User: The target is signal peptidase I from Actinomycetota, possibly just one domain.

Target sequence: MLPLRRFVVDEDSMVPALHAGDRLIGLRMRTPRRGAIVCFPHPNRDDFWLVKRIMATPGDDVEIRNGDLSVNGRPSRDLKEDLRPLEPDGRWEVGSGEMFVLSDAHHSTRADSRKYGPVPIRGSYRVIGRTG

Starting antibody Fv, each chain numbered sequentially: VH: EVQLQESGPSLVKPSQTLSLTCSVTGDSVTNDVWSWIRKFPGNKLEYMGYILLSGSTYYHPSLKSRISITRDTSKNQYYLQLNSVTTEDTATYYCARTDDDYWGQGTSVTVSS VL: DIVLTQSPATLSVTPGDSVSLSCRASQSVDKELHWYQQKSHESPRLLIKYADELESGIPSRFSGSGSGTDFTLSINSVETEDFGMYFCQQSISNPVTFGGGTKLEIK

In silico complex, binder last:
Amino acid sequence: MLPLRRFVVDEDSMVPALHAGDRLIGLRMRTPRRGAIVCFPHPNRDDFWLVKRIMATPGDDVEIRNGDLSVNGRPSRDLKEDLRPLEPDGRWEVGSGEMFVLSDAHHSTRADSRKYGPVPIRGSYRVIGRTG
Amino acid sequence: EVQLQESGPSLVKPSQTLSLTCSVTGDSVTNDVWSWIRKFPGNKLEYMGYILLSGSTYYHPSLKSRISITRDTSKNQYYLQLNSVTTEDTATYYCARTDDDYWGQGTSVTVSS
Amino acid sequence: DIVLTQSPATLSVTPGDSVSLSCRASQSVDKELHWYQQKSHESPRLLIKYADELESGIPSRFSGSGSGTDFTLSINSVETEDFGMYFCQQSISNPVTFGGGTKLEIK
Repeated sequence: MLPLRRFVVDEDSMVPALHAGDRLIGLRMRTPRRGAIVCFPHPNRDDFWLVKRIMATPGDDVEIRNGDLSVNGRPSRDLKEDLRPLEPDGRWEVGSGEMFVLSDAHHSTRADSRKYGPVPIRGSYRVIGRTG
Repeated sequence: EVQLQESGPSLVKPSQTLSLTCSVTGDSVTNDVWSWIRKFPGNKLEYMGYILLSGSTYYHPSLKSRISITRDTSKNQYYLQLNSVTTEDTATYYCARTDDDYWGQGTSVTVSS
Repeated sequence: DIVLTQSPATLSVTPGDSVSLSCRASQSVDKELHWYQQKSHESPRLLIKYADELESGIPSRFSGSGSGTDFTLSINSVETEDFGMYFCQQSISNPVTFGGGTKLEIK
């Protein structure tokens, strides 16, 4: 066994990058990188996984204000284009062992760090490709 | 069904390069992660390294200076190259996709003068 | 590197006995601990993944338990086909490592 895990996408929070039915391989992640797609355990549901994009890493300061995302006072380069403003406003500090994640389709769902805050890196997998 | 088969020399002289081929059927070598594992005399197993979907590789730190894992998409094969071998490299070598429990039969390699 | 220490090194039993094989990790591997069987002249075969998940096609007499640093593979009523080598393997961090193995042999 390698530190790998396979996933099947069953929703559209990451369109157009990922679609329902996509088969993914994830590599166990120790060091998060901004812009990477990550699979991680749902904070409140056993045996349930989420797939999101990493917007910020440990030590970062994240702000949503007036529809825009900034990281350390600078506009995020990893936010995917959407015609609708990013909501709600908020500010978060990313602690040791945590990462801040958003859906690419951020208007269609808020089941990401806007709801849960920064999420644990432990037990997460970076998507390294699709297998079919 | 995915099948893997190792091929290469059974005898290599010290200081030479060991070159092994894994032939894959049932899936593309670009669609998954593919590994090399070896078993030493005395039943010790070592995970030597693997090649990712992107072609990027991971190597065991003790081998990093002398190992190379590559692939050929047109032949649907991936390769092990181990430089500057010694008698300590005598082992059975396996190609594998371990997370799905797909293994080759293994090939015995002796390093001897 | 994470060191996995298996004990005993050899276990001699009569078919029908129930046995437990131990694996200890030098640091926590959470549940990222897997068990392989290898018989003479065969490739390794995955038995248990993630400490306690029985692999498809493996007989239910095999089971695994543990988390963190201490893990056990159990065989309830050993059969003659079960004799061979057993290895634990961690996948929490690279390099992924194997234990030294336990040989299960007929008494």

All structures and effects here come from computation rather than experiment.

The first mutant has light-chain Ser28Lys, Tyr50Arg and Ser91Tyr. Ser28 has no steady contact, Tyr50 touches target Met1 and the Leu4 backbone, and Ser91 meets target Met1 and Leu2. True or false: these mutations would favor binding.

Advisor: False; they are predicted to disfavor it strongly, and no reliable pose emerges. Tyrosine may crowd the target's N-terminus, and added positive charge may repel its arginines.

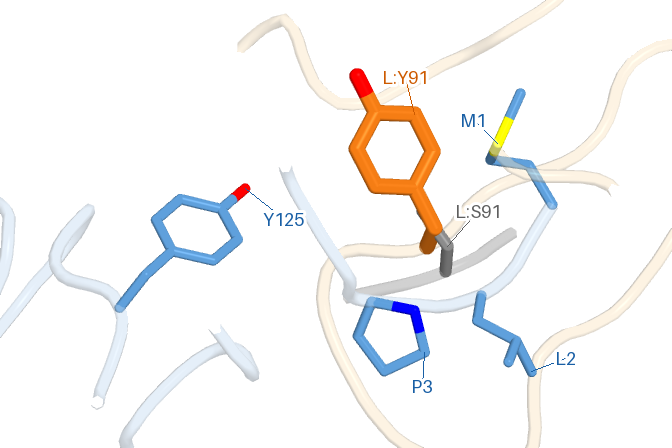
Light-chain Ser91Tyr near target Met1, Leu2 and Pro3, with the old side chain gray, the new one orange and the target blue. The close-ups each come from a single predicted structure, whose polar contacts are dashed; the text goes by what most predictions agree on, which may be fewer bonds.

User: Next are heavy-chain Asp32Lys and Tyr50Ile with light-chain Ser28Ala and Tyr50Asn. Asp32 pairs with target Arg6, and heavy-chain Tyr50 rests on target Leu2. Is this a stronger or weaker candidate?

Advisor: Much weaker, the predictions suggest, with no dependable placement. Lysine puts a like charge where a salt bridge was, a plausible culprit.

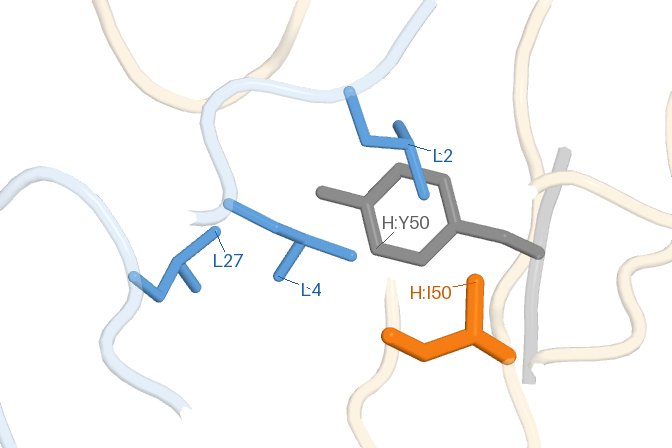
Heavy-chain Tyr50Ile beside target Leu2, Leu4 and Leu27.

User: What do heavy-chain Asp99Gly and light-chain Ser91Asn do to binding? Asp99 lies against target Met1, Leu2 and Leu4, hydrogen-bonding to the Leu2 backbone.

Advisor: They weaken predicted binding and leave the pose uncertain. Both alter the surroundings of the target's N-terminus, but their effects can't be separated.

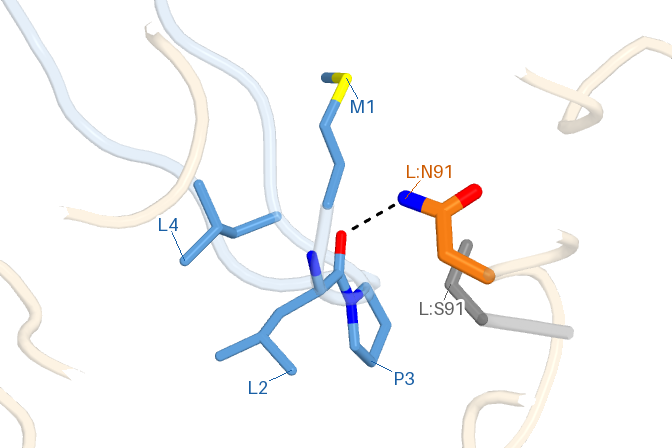
Light-chain Ser91Asn beside target Met1 and Leu2.

User: Identify the impact of heavy-chain Leu53Pro, Ser54Asp and Thr98Tyr. Leu53 touches target Ile25 and Gly129, Ser54 has no steady partner, and Thr98 grazes target Met1 and Leu2.

Advisor: Predicted binding strength decreases, without a trustworthy pose. Proline may distort CDR-H2, or tyrosine may overfill its space.

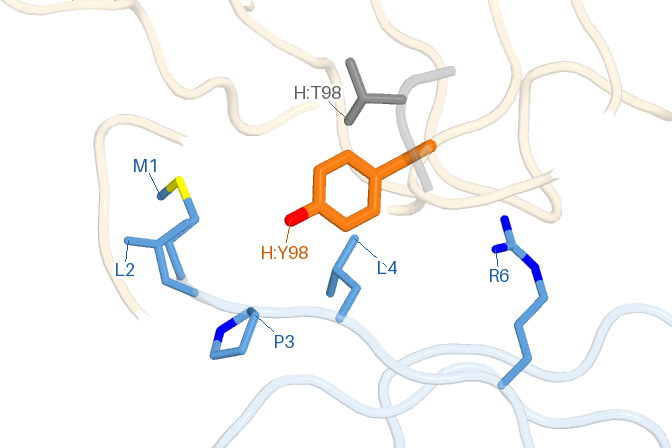
Heavy-chain Thr98Tyr near target Met1, Leu2 and Arg6.

User: Consider heavy-chain Thr98Glu and Asp100Phe with light-chain Ser93Gln. Asp100 forms a salt bridge with target Arg6, and Ser93 brushes target Arg30. True or false: this mutant would favor binding.

Advisor: True, as modelled, and it becomes the working design. Glu98 takes over the Arg6 bridge, Phe100 settles against target Met1 and Leu2, and Gln93 hydrogen-bonds to Arg30. Heavy-chain Asp99 loses its backbone bond, but CDR-H3 probably gains by covering hydrophobic residues while still pairing the charge.

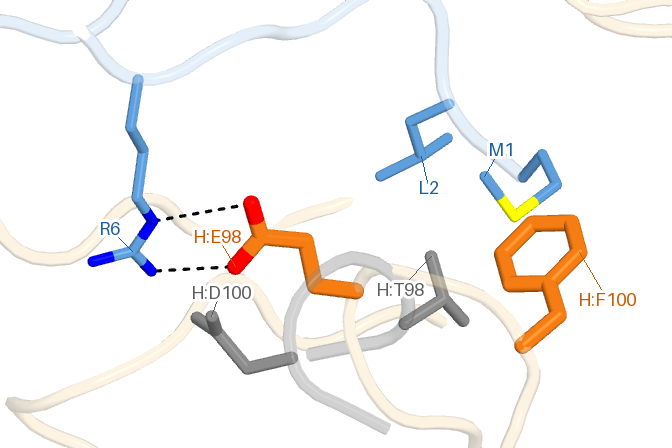
Heavy-chain Thr98Glu and Asp100Phe with target Met1, Leu2 and Arg6.

User: Would heavy-chain Leu53His with light-chain His34Lys and Gln93Arg be stronger or weaker? Leu53 now touches target Arg6 and Thr131, His34 meets target Met1, and Gln93 bonds to target Arg30.

Advisor: Far weaker than the working design, by prediction, with no convincing pose. Arg93 would face another arginine, and Lys34 could bury a charge beside Met1.

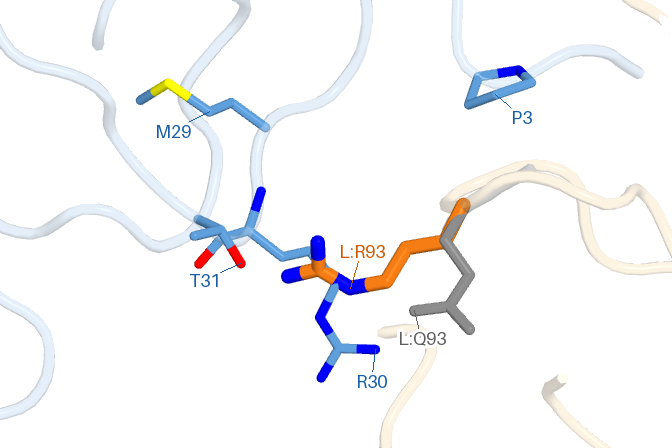
Light-chain Gln93Arg, overlaid on the earlier pose, near target Pro3 and Arg30.

User: What about heavy-chain Asp99Trp and Phe100Met with light-chain Gln89Ala and Ser91Phe? All the old residues touch target Met1, Gln89 also bonding to its backbone.

Advisor: They sharply weaken computed binding, and the complex is unresolved. The new rings may crowd the N-terminus, while alanine cannot supply glutamine's hydrogen bond.

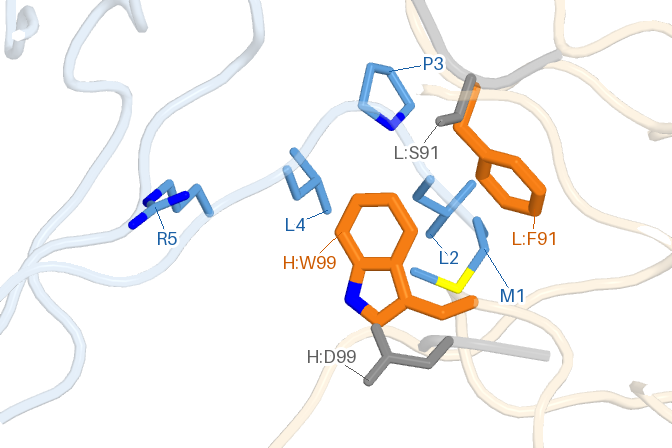
Heavy-chain Asp99Trp and light-chain Ser91Phe, overlaid on the earlier pose, around target Met1 and Leu2.

User: Identify the impact of heavy-chain Tyr50Phe and Leu53Arg with light-chain Glu32Thr and Ile92Thr. Tyr50 touches target Leu2 and Leu4, while Glu32 and Ile92 meet target Arg28, Glu32 through a salt bridge.

Advisor: Predicted binding strength falls, and the antibody docks differently. Phe50 meets target Pro75, Arg53 pairs with target Asp68, and both threonines skim target Arg34. Removing an acid and adding a base probably makes the original arginine-rich site less attractive.

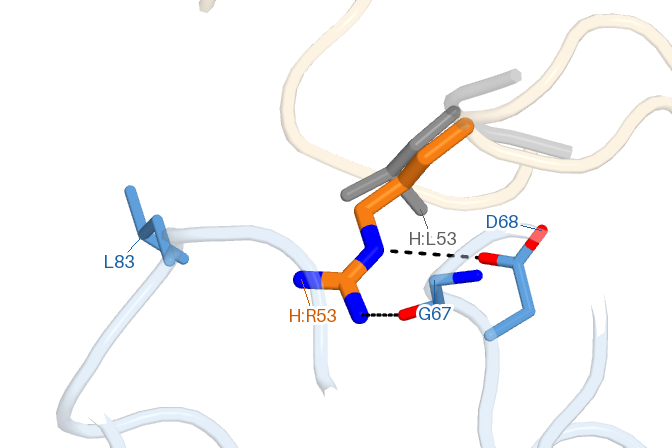
Heavy-chain Leu53Arg near target Gly67, Asp68 and Leu83, with the old binder overlaid on the new pose.

User: Take heavy-chain Leu53Ile with light-chain Asp30Gln and Glu32Tyr. Asp30 forms salt bridges with target Arg28 and Arg122, and Glu32 with Arg28. True or false: these would favor binding.

Advisor: False; the predicted loss is large, and no pose is credible. Neutralizing both CDR-L1 acids likely leaves those arginines without partners.

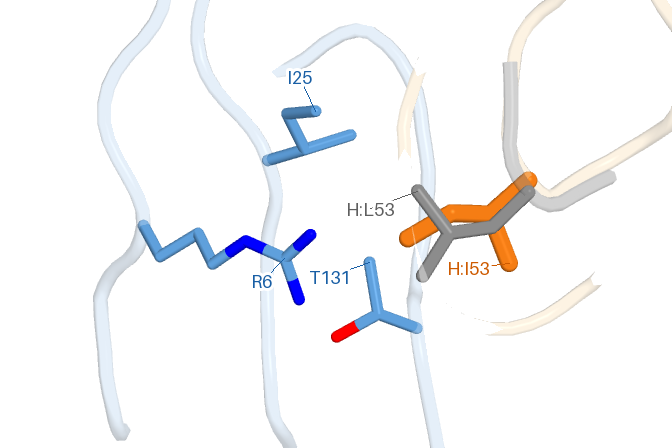
Heavy-chain Leu53Ile, overlaid on the earlier pose, beside target Arg6, Ile25 and Thr131.

User: Is light-chain Ser28Asp with Asp30Glu stronger or weaker? Ser28 has no steady contact, while Asp30 bridges target Arg28 and Arg122.

Advisor: Stronger, according to the model, so both mutations join the working design. Glu30 keeps those bridges, while Asp28 pairs with Arg122 and makes a backbone hydrogen bond with target Arg30. Extra negative charge seems to suit this basic patch.

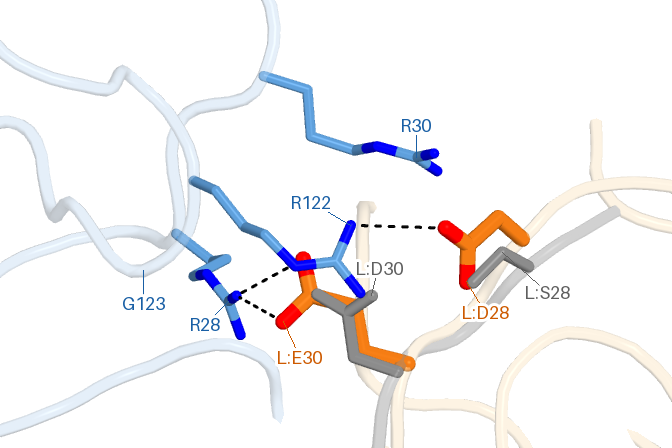
Light-chain Ser28Asp and Asp30Glu with target Arg28, Arg30 and Arg122.

User: What do heavy-chain Leu53Glu and Asp99Gly with light-chain Tyr50Asn and Asn94Leu do? Leu53 touches target Arg6 and Thr131, Asp99 and Tyr50 touch target Met1, and Asn94 meets target Pro3.

Advisor: They strengthen predicted binding, and all are carried forward. Glu53 forms a salt bridge with Arg6, and Leu94 nestles against target Pro3 and Leu27. These gains plausibly outweigh the losses: Gly99 only grazes Met1, Asn50 has no steady contact, and light-chain Glu32 gives up its bridge to target Arg28. Asp99Gly and Tyr50Asn both appeared in weaker mutants earlier, so a poor combination needn't condemn each member.

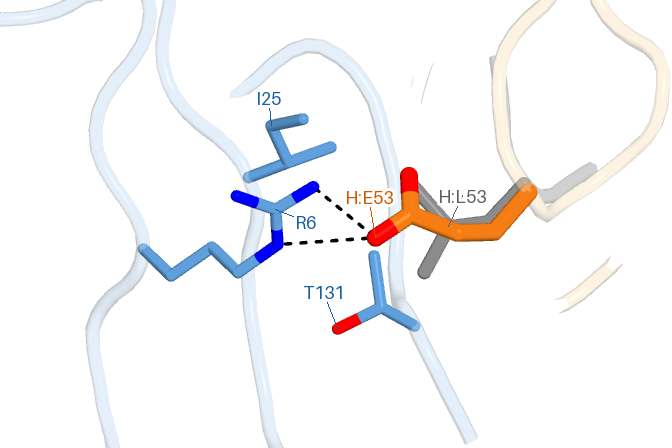
Heavy-chain Leu53Glu with target Arg6, Ile25 and Thr131.

User: Identify the impact of heavy-chain Ser35Tyr, Tyr50Arg and Gly99Leu with light-chain Asp28Gly. Ser35 grazes target Leu2, Tyr50 rests on it, Gly99 skims target Met1, and Asp28 engages target Arg30 and Arg122.

Advisor: Computed binding strength drops steeply, with no reliable arrangement. Bulk and charge around Leu2 may obstruct it, and glycine cannot keep the Arg122 bridge.

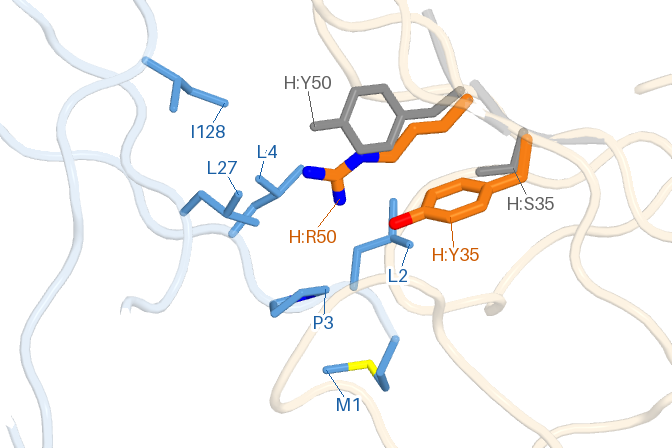
Heavy-chain Tyr50Arg and Ser35Tyr, overlaid on the earlier pose, near target Leu2, Leu4 and Leu27.

User: Now take heavy-chain Glu53Leu, Glu98Ala and Gly99Asp with light-chain Glu30Asp. Glu53 and Glu98 pair with target Arg6, and Glu30 with target Arg28 and Arg122. True or false: this would favor binding.

Advisor: False; it is predicted to be much worse. Asp99 picks up Arg6, Ala98 bonds backbone to backbone with target Leu2, and light-chain Glu32 regains Arg28. However, Leu53 only brushes target Arg130, and Asp30 has no steady partner. The new contacts apparently cannot replace the glutamates' bridges. Since Asp30 made its bridges in earlier designs, shortness alone doesn't explain their loss.

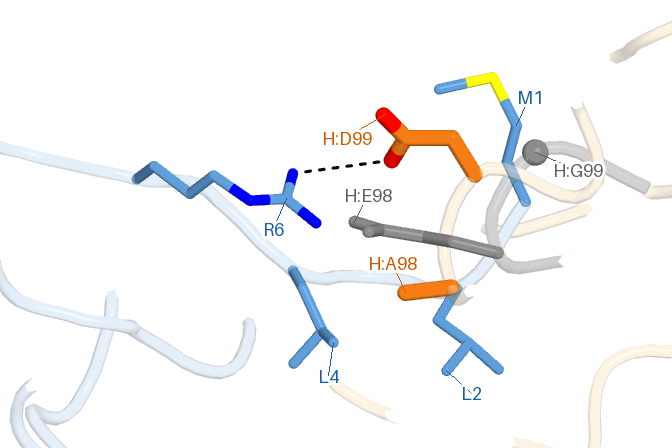
Heavy-chain Glu98Ala and Gly99Asp with target Met1, Leu2 and Arg6.

User: Would light-chain Ser91Glu with Leu94Ile be stronger or weaker? Ser91 touches target Met1 and Leu2, and Leu94 touches target Pro3 and Leu27.

Advisor: Much weaker in the prediction, with the pose in doubt. Glutamate here would probably sit among hydrophobic side chains, though isoleucine's branching could also hurt.

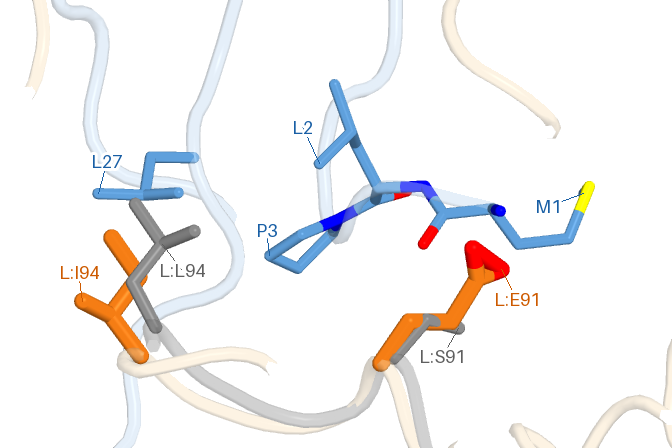
Light-chain Ser91Glu and Leu94Ile, overlaid on the earlier pose, near target Met1, Leu2, Pro3 and Leu27.

User: What do light-chain Gln93Lys and Val96Met do? Gln93 hydrogen-bonds to target Arg30, and Val96 sits against target Leu2.

Advisor: They greatly weaken modelled binding, leaving no dependable pose. Lysine, like arginine before it, may repel Arg30, and methionine may crowd Leu2.

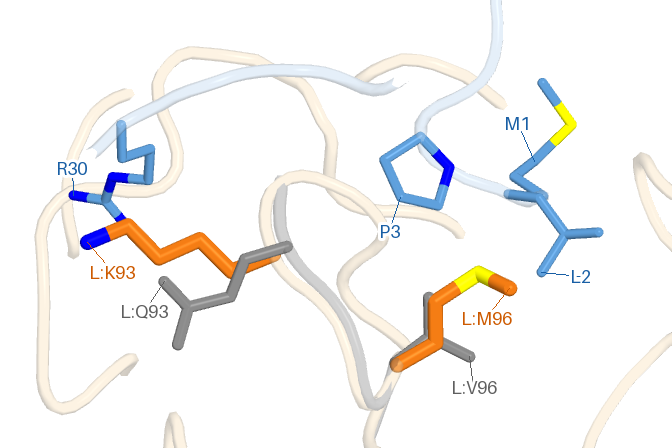
Light-chain Val96Met and Gln93Lys, overlaid on the earlier pose, near target Leu2 and Arg30.

User: Identify the impact of heavy-chain Tyr50Trp and Leu52Ala with light-chain Asp28Glu and Glu32Gly. Tyr50 touches target Leu2, Leu52 touches target Ile25, Asp28 engages target Arg30 and Arg122, and Glu32 grazes target Arg28.

Advisor: Predicted binding strength decreases. Trp50 reaches target Leu2 and Leu4, but Ala52 and Gly32 make no steady contact, and Glu28 keeps only the backbone bond with Arg30. Losing the Ile25 contact and the Arg122 bridge likely outweighs the larger ring's gain.

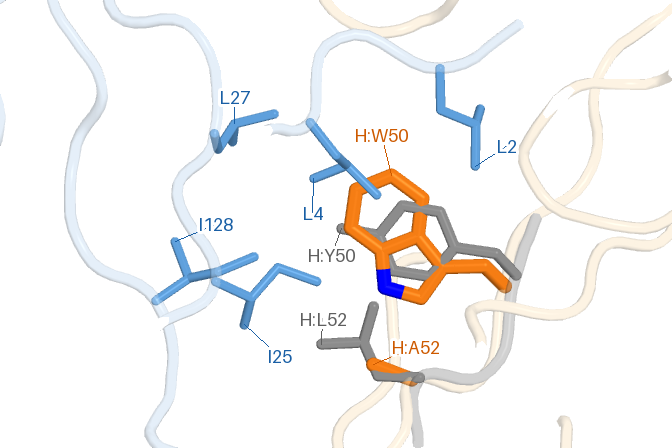
Heavy-chain Tyr50Trp and Leu52Ala with target Leu2, Leu4 and Ile25.

User: Which design is best overall?

Advisor: The working design with heavy-chain Leu53Glu, Thr98Glu, Asp99Gly and Asp100Phe, and light-chain Ser28Asp, Asp30Glu, Tyr50Asn, Ser93Gln and Asn94Leu. It is predicted to bind far better than the start, with a confidently modelled interface.

Final sequence: VH: EVQLQESGPSLVKPSQTLSLTCSVTGDSVTNDVWSWIRKFPGNKLEYMGYILESGSTYYHPSLKSRISITRDTSKNQYYLQLNSVTTEDTATYYCAREGFDYWGQGTSVTVSS VL: DIVLTQSPATLSVTPGDSVSLSCRASQDVEKELHWYQQKSHESPRLLIKNADELESGIPSRFSGSGSGTDFTLSINSVETEDFGMYFCQQSIQLPVTFGGGTKLEIK

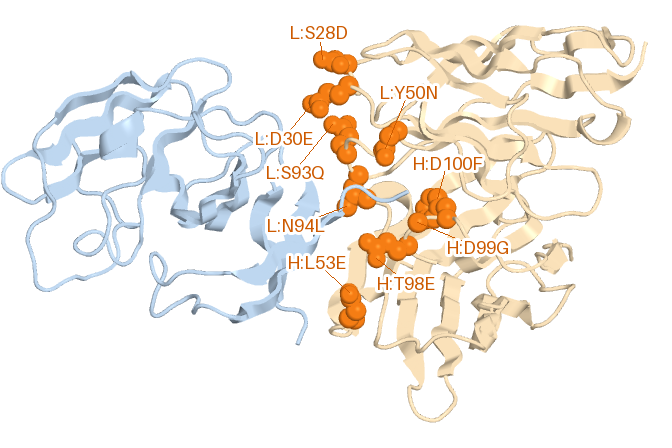
The final complex, with the target pale blue, the binder pale orange and side chains that differ from the start as orange spheres.

User: What does this target want from a binder?

Advisor: The predictions favor a snug, largely hydrophobic pocket for its N-terminus, flanked by acids, although no mutation was tested alone.

Target Met1 and Leu2 are enclosed by heavy-chain Tyr47, Tyr50 and Phe100 and light-chain His34, Ser91 and Val96, with light-chain Tyr36 and Gln89 hydrogen-bonding to the Met1 backbone. Aliphatic side chains cover the neighboring surface: heavy-chain Val33 on target Leu4, heavy-chain Leu52 on target Ile25, and light-chain Leu94 on target Pro3 and Leu27.

Heavy-chain Glu53 and Glu98 pair with target Arg6. Light-chain Asp28 and Glu30 pair with target Arg122, Glu30 also reaching Arg28, while neutral light-chain Gln93 and Ile92 meet target Arg30.

The predictions argue against placing positive charge near these arginines, stripping away their acidic partners, or crowding the pocket. Every mutant that replaces light-chain Ser91 or heavy-chain Tyr50 fares worse, so a small residue at the former and tyrosine at the latter look the safest choices.